# A nanobody against an archaeal TRASH domain

The surface we are looking at belongs to a TRASH domain-containing protein from Archaea. The binder, a nanobody, covered a short stretch of helix, the edges of nearby strands and several loops, carrying a mix of aromatic, cysteine, polar and charged side chains.

Here is the target: MKRNYDGCALCDATWGDYWREVEGERMFFCCSICADAFENMVKRVKKETGWGKIDSISIEGNYSRGRDCVATNGKEKVEFFFRHEDGIITEFRVKNQGTKPVP

And here is the starting nanobody: QVQLQESGGGLVQAGGSLRLSCTTSGLTSNIFELSWFRQAPGEEREFVGAINAFNGKTDYADSVKGRFTISRDNAKNTFYLQMNSLKTEDTAVYYCAAVVFHHHGSGELFKYWGQGTQVTVSS

Modelled complex:
Amino acid sequence: MKRNYDGCALCDATWGDYWREVEGERMFFCCSICADAFENMVKRVKKETGWGKIDSISIEGNYSRGRDCVATNGKEKVEFFFRHEDGIITEFRVKNQGTKPVP
Amino acid sequence: QVQLQESGGGLVQAGGSLRLSCTTSGLTSNIFELSWFRQAPGEEREFVGAINAFNGKTDYADSVKGRFTISRDNAKNTFYLQMNSLKTEDTAVYYCAAVVFHHHGSGELFKYWGQGTQVTVSS
């Protein structure tokens, strides 16, 4: 889901040393706010989709606009938008949900 | 601990151009994102664009893409919104906002807002 040297899993920052386990993967974040936001977003995706696991998430956008994302579980994908304030999800919208082609 | 002041608003004819400024003061080295929002009467505040203070990457709302450009002058602690090909639909109060990172490692993010500057586009 995230490589150690590409920076924070949620933002572009390359500083910090904040680590958290998400979906069985140890992930790097610049700070606890980004870690909280990411973890809460994952929980919300699972709630909205009924998925037992998430294989990957791609994240675009920024803090000010919000994040446009695509998550997959290997069989399905969901496109969604979310925004947070201090790690708390303030907006979450599913845009599309469908079957992801097998890699 | 960051103060923001917008300026440069005014009345302009459709098709015209205007440059807004957002002057920053205080702990400005901790700004990691500067953004512009706008709000027309009776509407919710709308994202216009943002610039990442570390790498200069910009992002724009679809409604302004290709017409608006965000830039920065570090020597003046000022961010700009250049607005070209203005339309009457661009009429709004424009706000700049800064997301500030206060603590390395386990940091906190704070969002600061300016007071806004009026832009009126006449036909």

All the structures and outcomes that follow came from prediction, and none from experiment. Numbering runs sequentially along each chain, with no antibody scheme.

At the outset, the binder's CDR1 and framework lay against the target's N62–R65 loop, CDR2 touched both that loop and W15, and CDR3 reached toward the helix at S32–C34. A script chose substitutions, and each design was compared with the best so far, the current lead.

## CDR3, the helix and the adjoining loops

The first design carried G107E and L109F, both in CDR3. Against the starting nanobody, the pair was predicted to give a better binder. Glycine had hardly touched the target, whereas E107 hydrogen-bonded to target Y18 and S32 and rested against I33. Leucine had reached only target I33, but F109 also met C31, C34, Y63 and H84, and its backbone hydrogen-bonded to D86. Either substitution could have helped, and both went into the current lead.

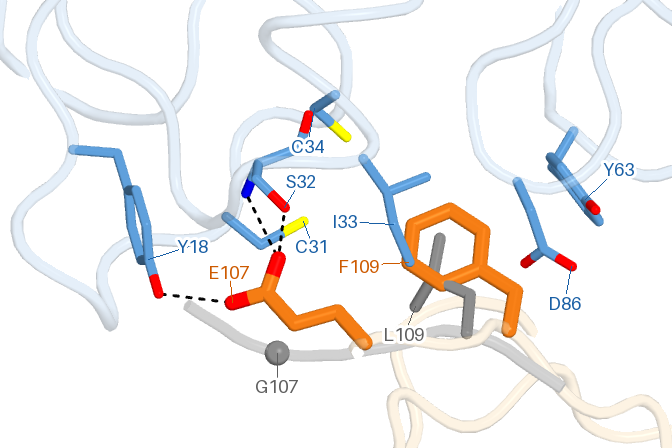
G107E and L109F near target Y18, C31–C34, Y63 and D86, with old side chains gray, new ones orange and target residues blue. In every panel, a dashed line is a polar contact in that particular model; the text goes by what most predictions agree on, which may be fewer bonds.

The next variant, E108H in CDR3, was thought to be better able to bind. Glutamate had only brushed target I33 and D86, while histidine packed against D86 and hydrogen-bonded to it. Replacing an acid near another acid with a hydrogen-bond donor plausibly explained the gain. H108 was carried forward.

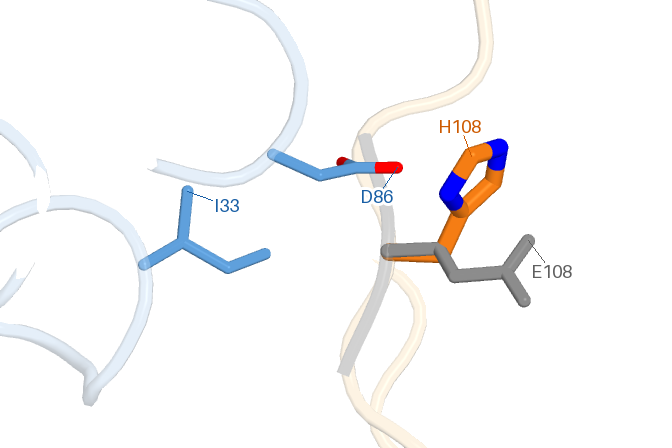
E108H beside target I33 and D86.

With E33T in CDR1 and F54L in CDR2, the modelled complex weakened greatly. The binder's E33 had packed against target N62 and Y63, hydrogen-bonding to the backbone of Y63 and S64 and to the S64 side chain. Its F54 had covered target A13 and W15. The variant found no reliable binding position, so we could not say which loss mattered more.

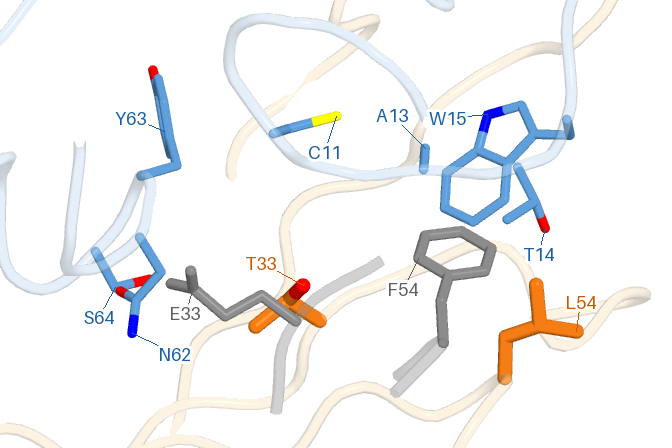
E33T and F54L with target A13, W15 and N62–S64.

Then came F109A in CDR3, which seemed to hurt predicted binding. Alanine kept the backbone hydrogen bond to target D86 but gave up all the ring's packing, and the binder's E107 lost part of its hold on the helix. The phenyl ring apparently filled a largely nonpolar space that a methyl group could not.

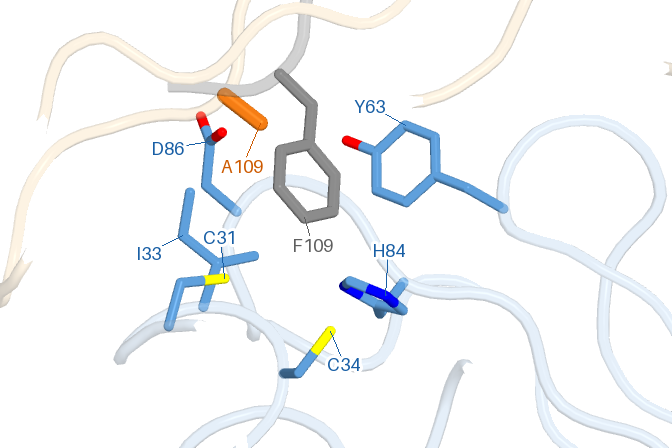
F109A among target C31, I33, C34, Y63, H84 and D86.

Two CDR3 substitutions followed, V99L and F109W, and the predicted outcome was a decline. Leucine packed against target Y63 as valine had. Tryptophan still met target C31, I33 and C34 but lost Y63 and H84, and the binder's H108 came away from D86. The larger ring may have fitted poorly, although V99L could have contributed.

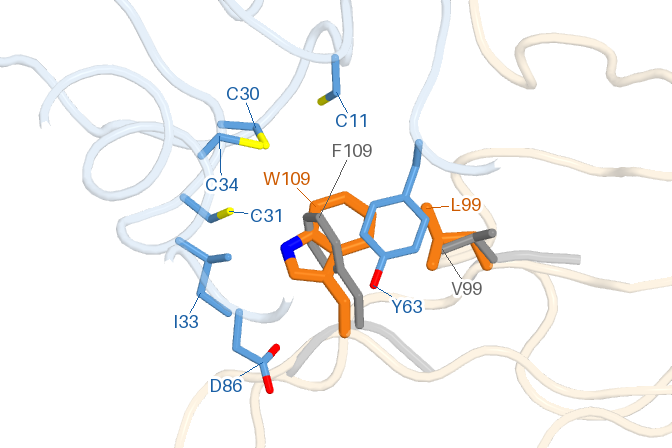
V99L and F109W near target C31, I33, C34, Y63 and D86.

## CDR2 and the neighbouring strand

The binder bearing D59N in CDR2 and F101D in CDR3 was predicted to perform much like the current lead. D59 had hydrogen-bonded to target N62 and formed a salt bridge with R65; asparagine only rested on G61. F101 had touched target W15, C31 and I33; aspartate kept only C31. New contacts, from binder E33 to target N62 and binder H103 to target W15, may have compensated. The current lead stayed.

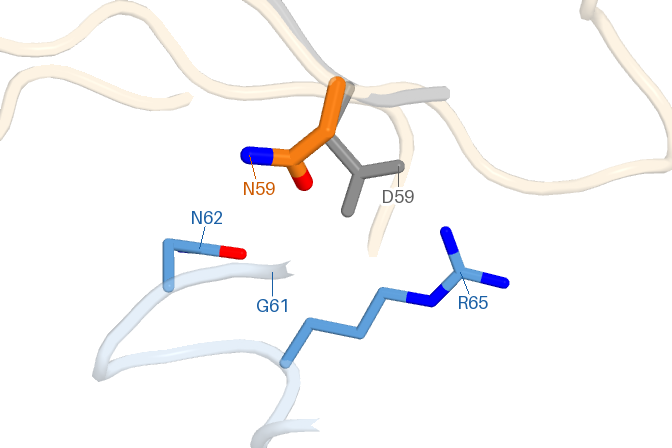
D59N beside target G61, N62 and R65.

Against the current lead, N55Y in CDR2 was predicted to leave a poorer binder. Asparagine had just grazed target D12, and tyrosine packed against D12 and T14. But hydrogen bonds disappeared elsewhere, from binder N52 to the target's C11 backbone and from binder E107 to target Y18. The added bulk may have nudged the nanobody out of position.

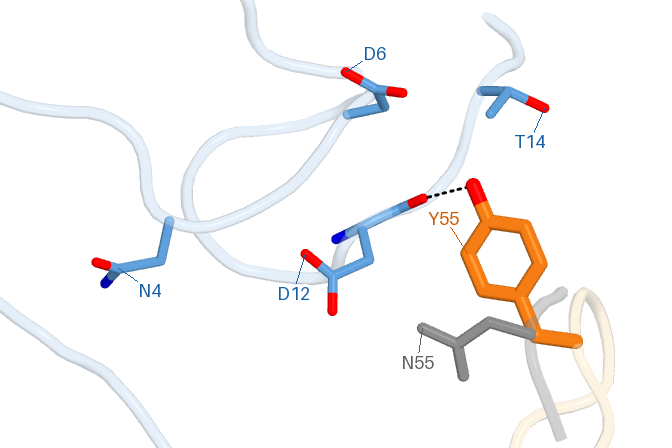
N55Y beside target D12 and T14.

The variant with S35A in CDR1 and D59L in CDR2 was thought to be far less able to bind, and it had no dependable pose. S35 had scarcely touched target S64, while D59 had engaged N62 and R65. Putting a hydrocarbon into that polar setting was the likelier problem, though the pair was not separated here.

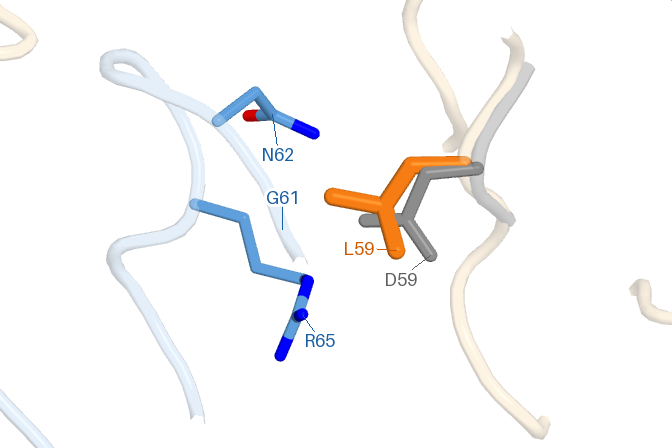
D59L near target G61, N62 and R65, with the variant laid onto the earlier design's pose.

With S35L in CDR1, D59E in CDR2 and H108D in CDR3, the computed complex weakened sharply, again without a credible pose. Leucine added bulk where serine had skimmed target S64, glutamate lengthened the partner of target R65, and aspartate put an acid where histidine had bonded to target D86. Crowding or repulsion could have been responsible.

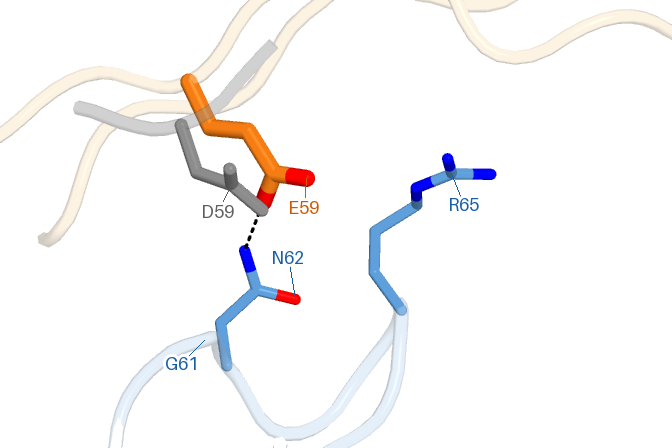
D59E with target G61, N62 and R65.

## CDR1, CDR2 and the loops they face

Next came F32M in CDR1 with H103R and S106G in CDR3, a combination that seemed to help predicted binding. Phenylalanine had packed against target W15 and Y63, and the more flexible methionine lay against C11 and W15. Position 103 went from no stable contact to a faint one with target W15, and position 106 had none before or after. The contacts did not clearly explain the gain. All three substitutions entered the current lead.

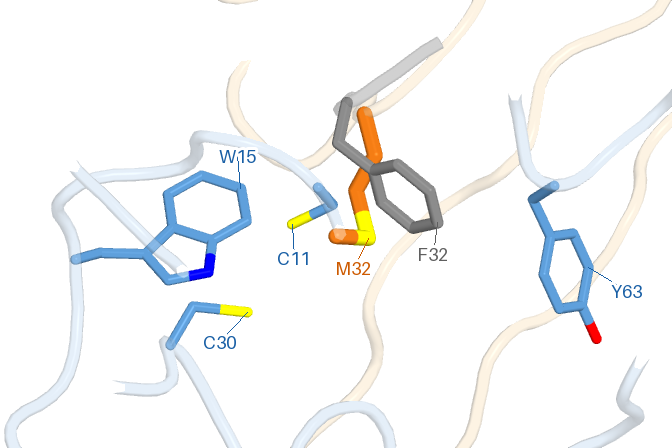
F32M among target C11, W15, C30 and Y63.

A single substitution was then made in CDR1, E33I, and the predicted outcome was a steep decline. No trustworthy pose remained. Isoleucine cannot accept the hydrogen bonds that glutamate had made with target Y63 and S64, which suggested that those bonds helped position the whole nanobody.

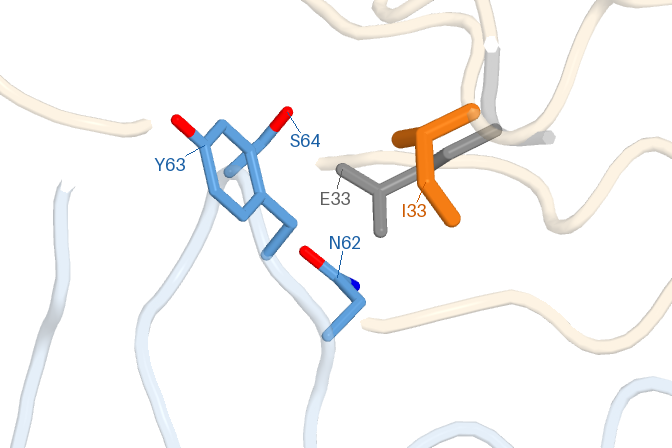
E33I beside target N62, Y63 and S64.

The binder bearing D59E in CDR2 and H108K in CDR3 underperformed the current lead in the prediction. Lysine replaced histidine's contacts with a salt bridge to target D86, which looked favorable. Glutamate, however, left target N62 and R65 for G61, bringing its charge close to target E60. That repulsion may have outweighed the new bridge, but neither substitution was tried alone.

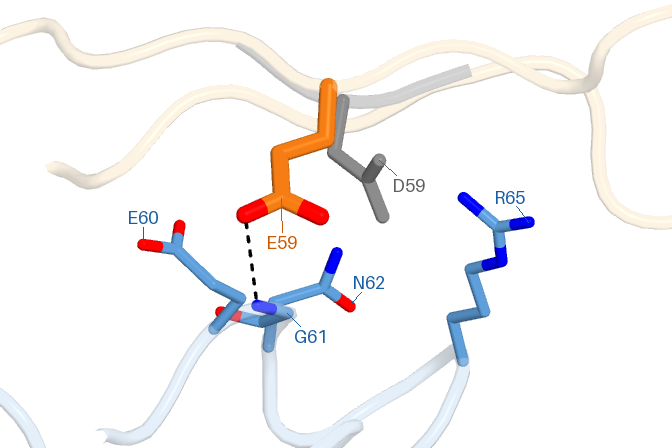
D59E with target E60, G61, N62 and R65.

Against the current lead, M32P and S35E in CDR1 with F109L in CDR3 were predicted to leave a much poorer binder. Proline lost methionine's packing on target C11 and W15, and leucine kept only I33 and Y63 of the ring's packing partners. The new E35 hydrogen-bonded to target S64, but the binder's E33 lost its bonds to that residue, perhaps displaced. Several parts of the interface suffered together.

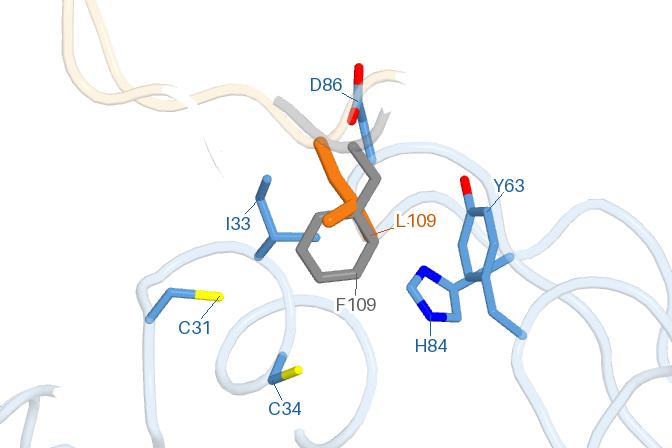
F109L among target C31, I33, C34, Y63, H84 and D86.

On its own, F54L in CDR2 was thought to leave the nanobody less able to bind. Leucine still packed against target A13 and W15 but no longer against D12. A broad, flat ring probably covered this loop better. The decline was smaller than when E33T had accompanied it, pointing to a share for E33T in that earlier loss.

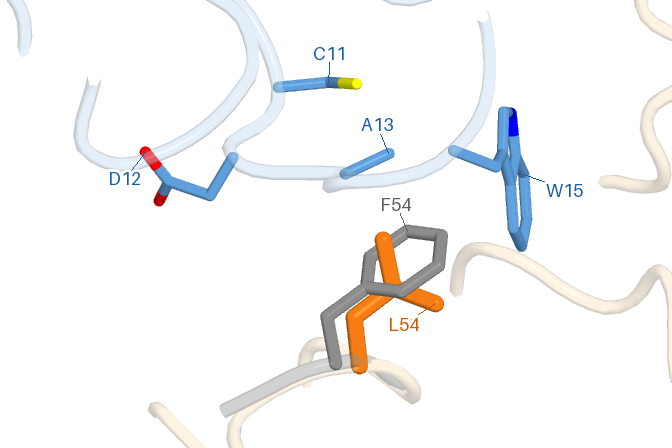
F54L near target C11, D12, A13 and W15.

With E33D in CDR1 plus F54L and D59N in CDR2, the modelled complex weakened severely, and no pose could be trusted. Those positions had held the target's N62–R65 loop and its patch around W15. F54L alone had cost less, and D59N had been tolerated in another combination. Aspartate may therefore have been too short to make glutamate's bonds, though the effects could also have compounded.

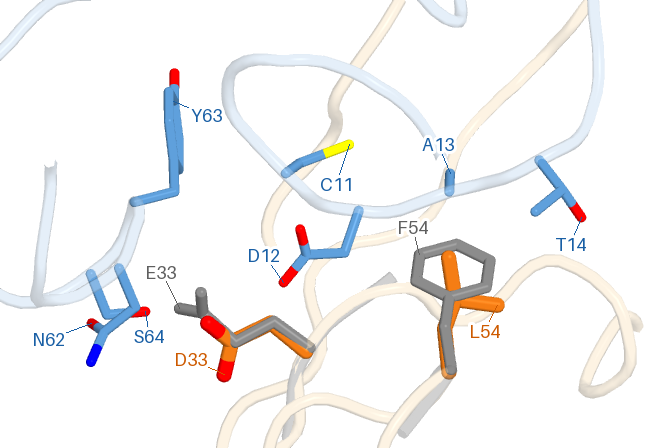
E33D and F54L near target C11–T14 and N62–S64, with the variant laid onto the earlier design's pose.

## Around target W15, S32 and S64

The pairing of S35A in CDR1 with F101L in CDR3 seemed to matter little for predicted binding. Alanine skimmed target S64 as serine had, and leucine only brushed W15, C31 and I33, where phenylalanine had packed. As with F101D, that ring appeared dispensable. Tolerance of S35A also pointed toward D59L as the trouble in their earlier pairing. Neither substitution was kept.

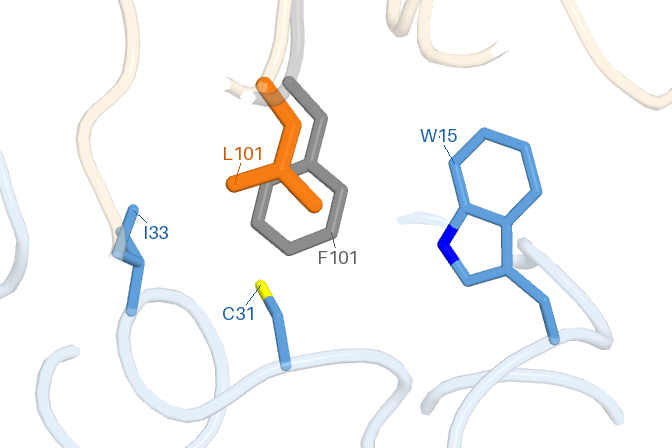
F101L near target W15, C31 and I33.

Another CDR1 substitution was made, S29N, and the predicted outcome was essentially no change. Both side chains made only glancing contact with target W15, so exchanging small polar residues at the rim probably altered little. The current lead stayed.

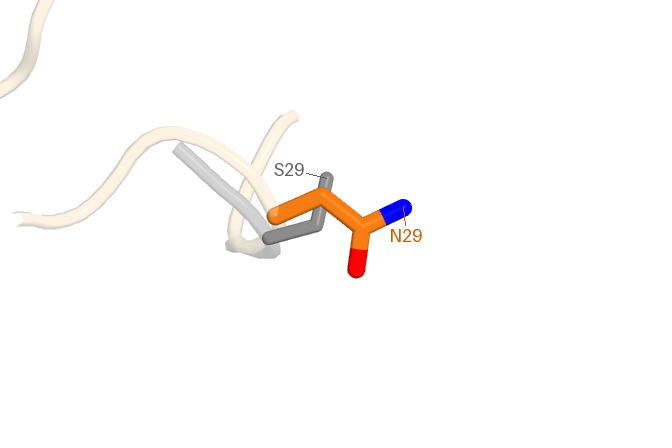
S29N, with no target residue close enough to be drawn.

The binder bearing N52L in CDR2 and E107I in CDR3 was predicted to fall far short of the current lead. Leucine lost asparagine's hydrogen bond to the target's C11 backbone. Isoleucine still packed against target I33 but lost C31 and the bonds to S32. Removing polar attachments on separate parts of the target likely caused the drop, in unknown shares.

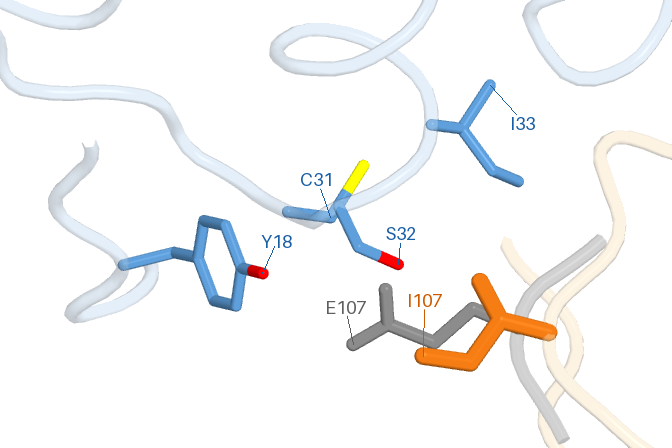
E107I near target Y18, C31, S32 and I33.

Against the current lead, E33Y in CDR1 was predicted to leave a far poorer binder. Tyrosine still packed against target N62 and Y63 and hydrogen-bonded to R67, but glutamate's bonds to Y63 and S64 were gone. The binder's K57 also lost its salt bridge with target E60. As isoleucine had suggested, packing apparently could not replace those hydrogen bonds.

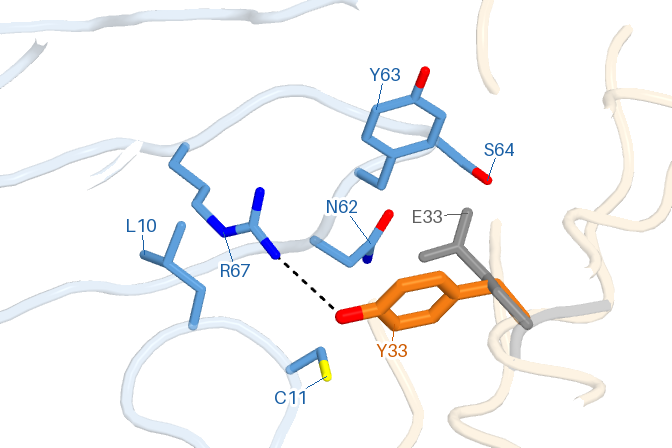
E33Y near target N62, Y63, S64 and R67.

## What this surface wants

The best design overall carried F32M, H103R, S106G, G107E, E108H and L109F. It was predicted to bind far better than the starting nanobody, with moderate confidence in the modelled interface.

Here is its sequence: QVQLQESGGGLVQAGGSLRLSCTTSGLTSNIMELSWFRQAPGEEREFVGAINAFNGKTDYADSVKGRFTISRDNAKNTFYLQMNSLKTEDTAVYYCAAVVFHRHGGEHFFKYWGQGTQVTVSS

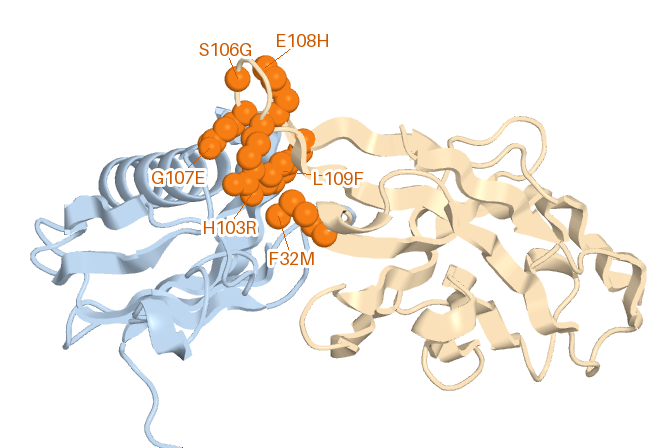
The whole final complex, with the target pale blue, the binder pale orange and side chains that differ from the start as orange spheres.

So what did the predictions favor? Above all, they favored glutamate at binder position 33, hydrogen-bonded to the target's Y63–S64 segment. Every design that replaced it fared far worse. They favored phenylalanine at 109, between the target's helix, Y63 and H84, and phenylalanine at 54, over target D12, A13 and W15. Histidine at 108 suited target D86 better than glutamate did.

With less certainty, because they were tested in combinations, the predictions favored glutamate at binder position 107 for target S32, asparagine at 52 for the target's C11 backbone, and methionine at 32 against target C11 and W15. Aspartate at 59 suited target N62 and R65, although its salt bridge did not appear essential. Binder positions 29 and 101 tolerated the substitutions tried, and 35 accepted alanine.

The predictions argued against shrinking the rings at binder positions 54 and 109 and against tyrosine at 55. More tentatively, they argued against tryptophan at 109, acids close to target E60 or D86, and hydrocarbon side chains in place of the hydrogen-bonding residues at binder positions 52, 59 and 107.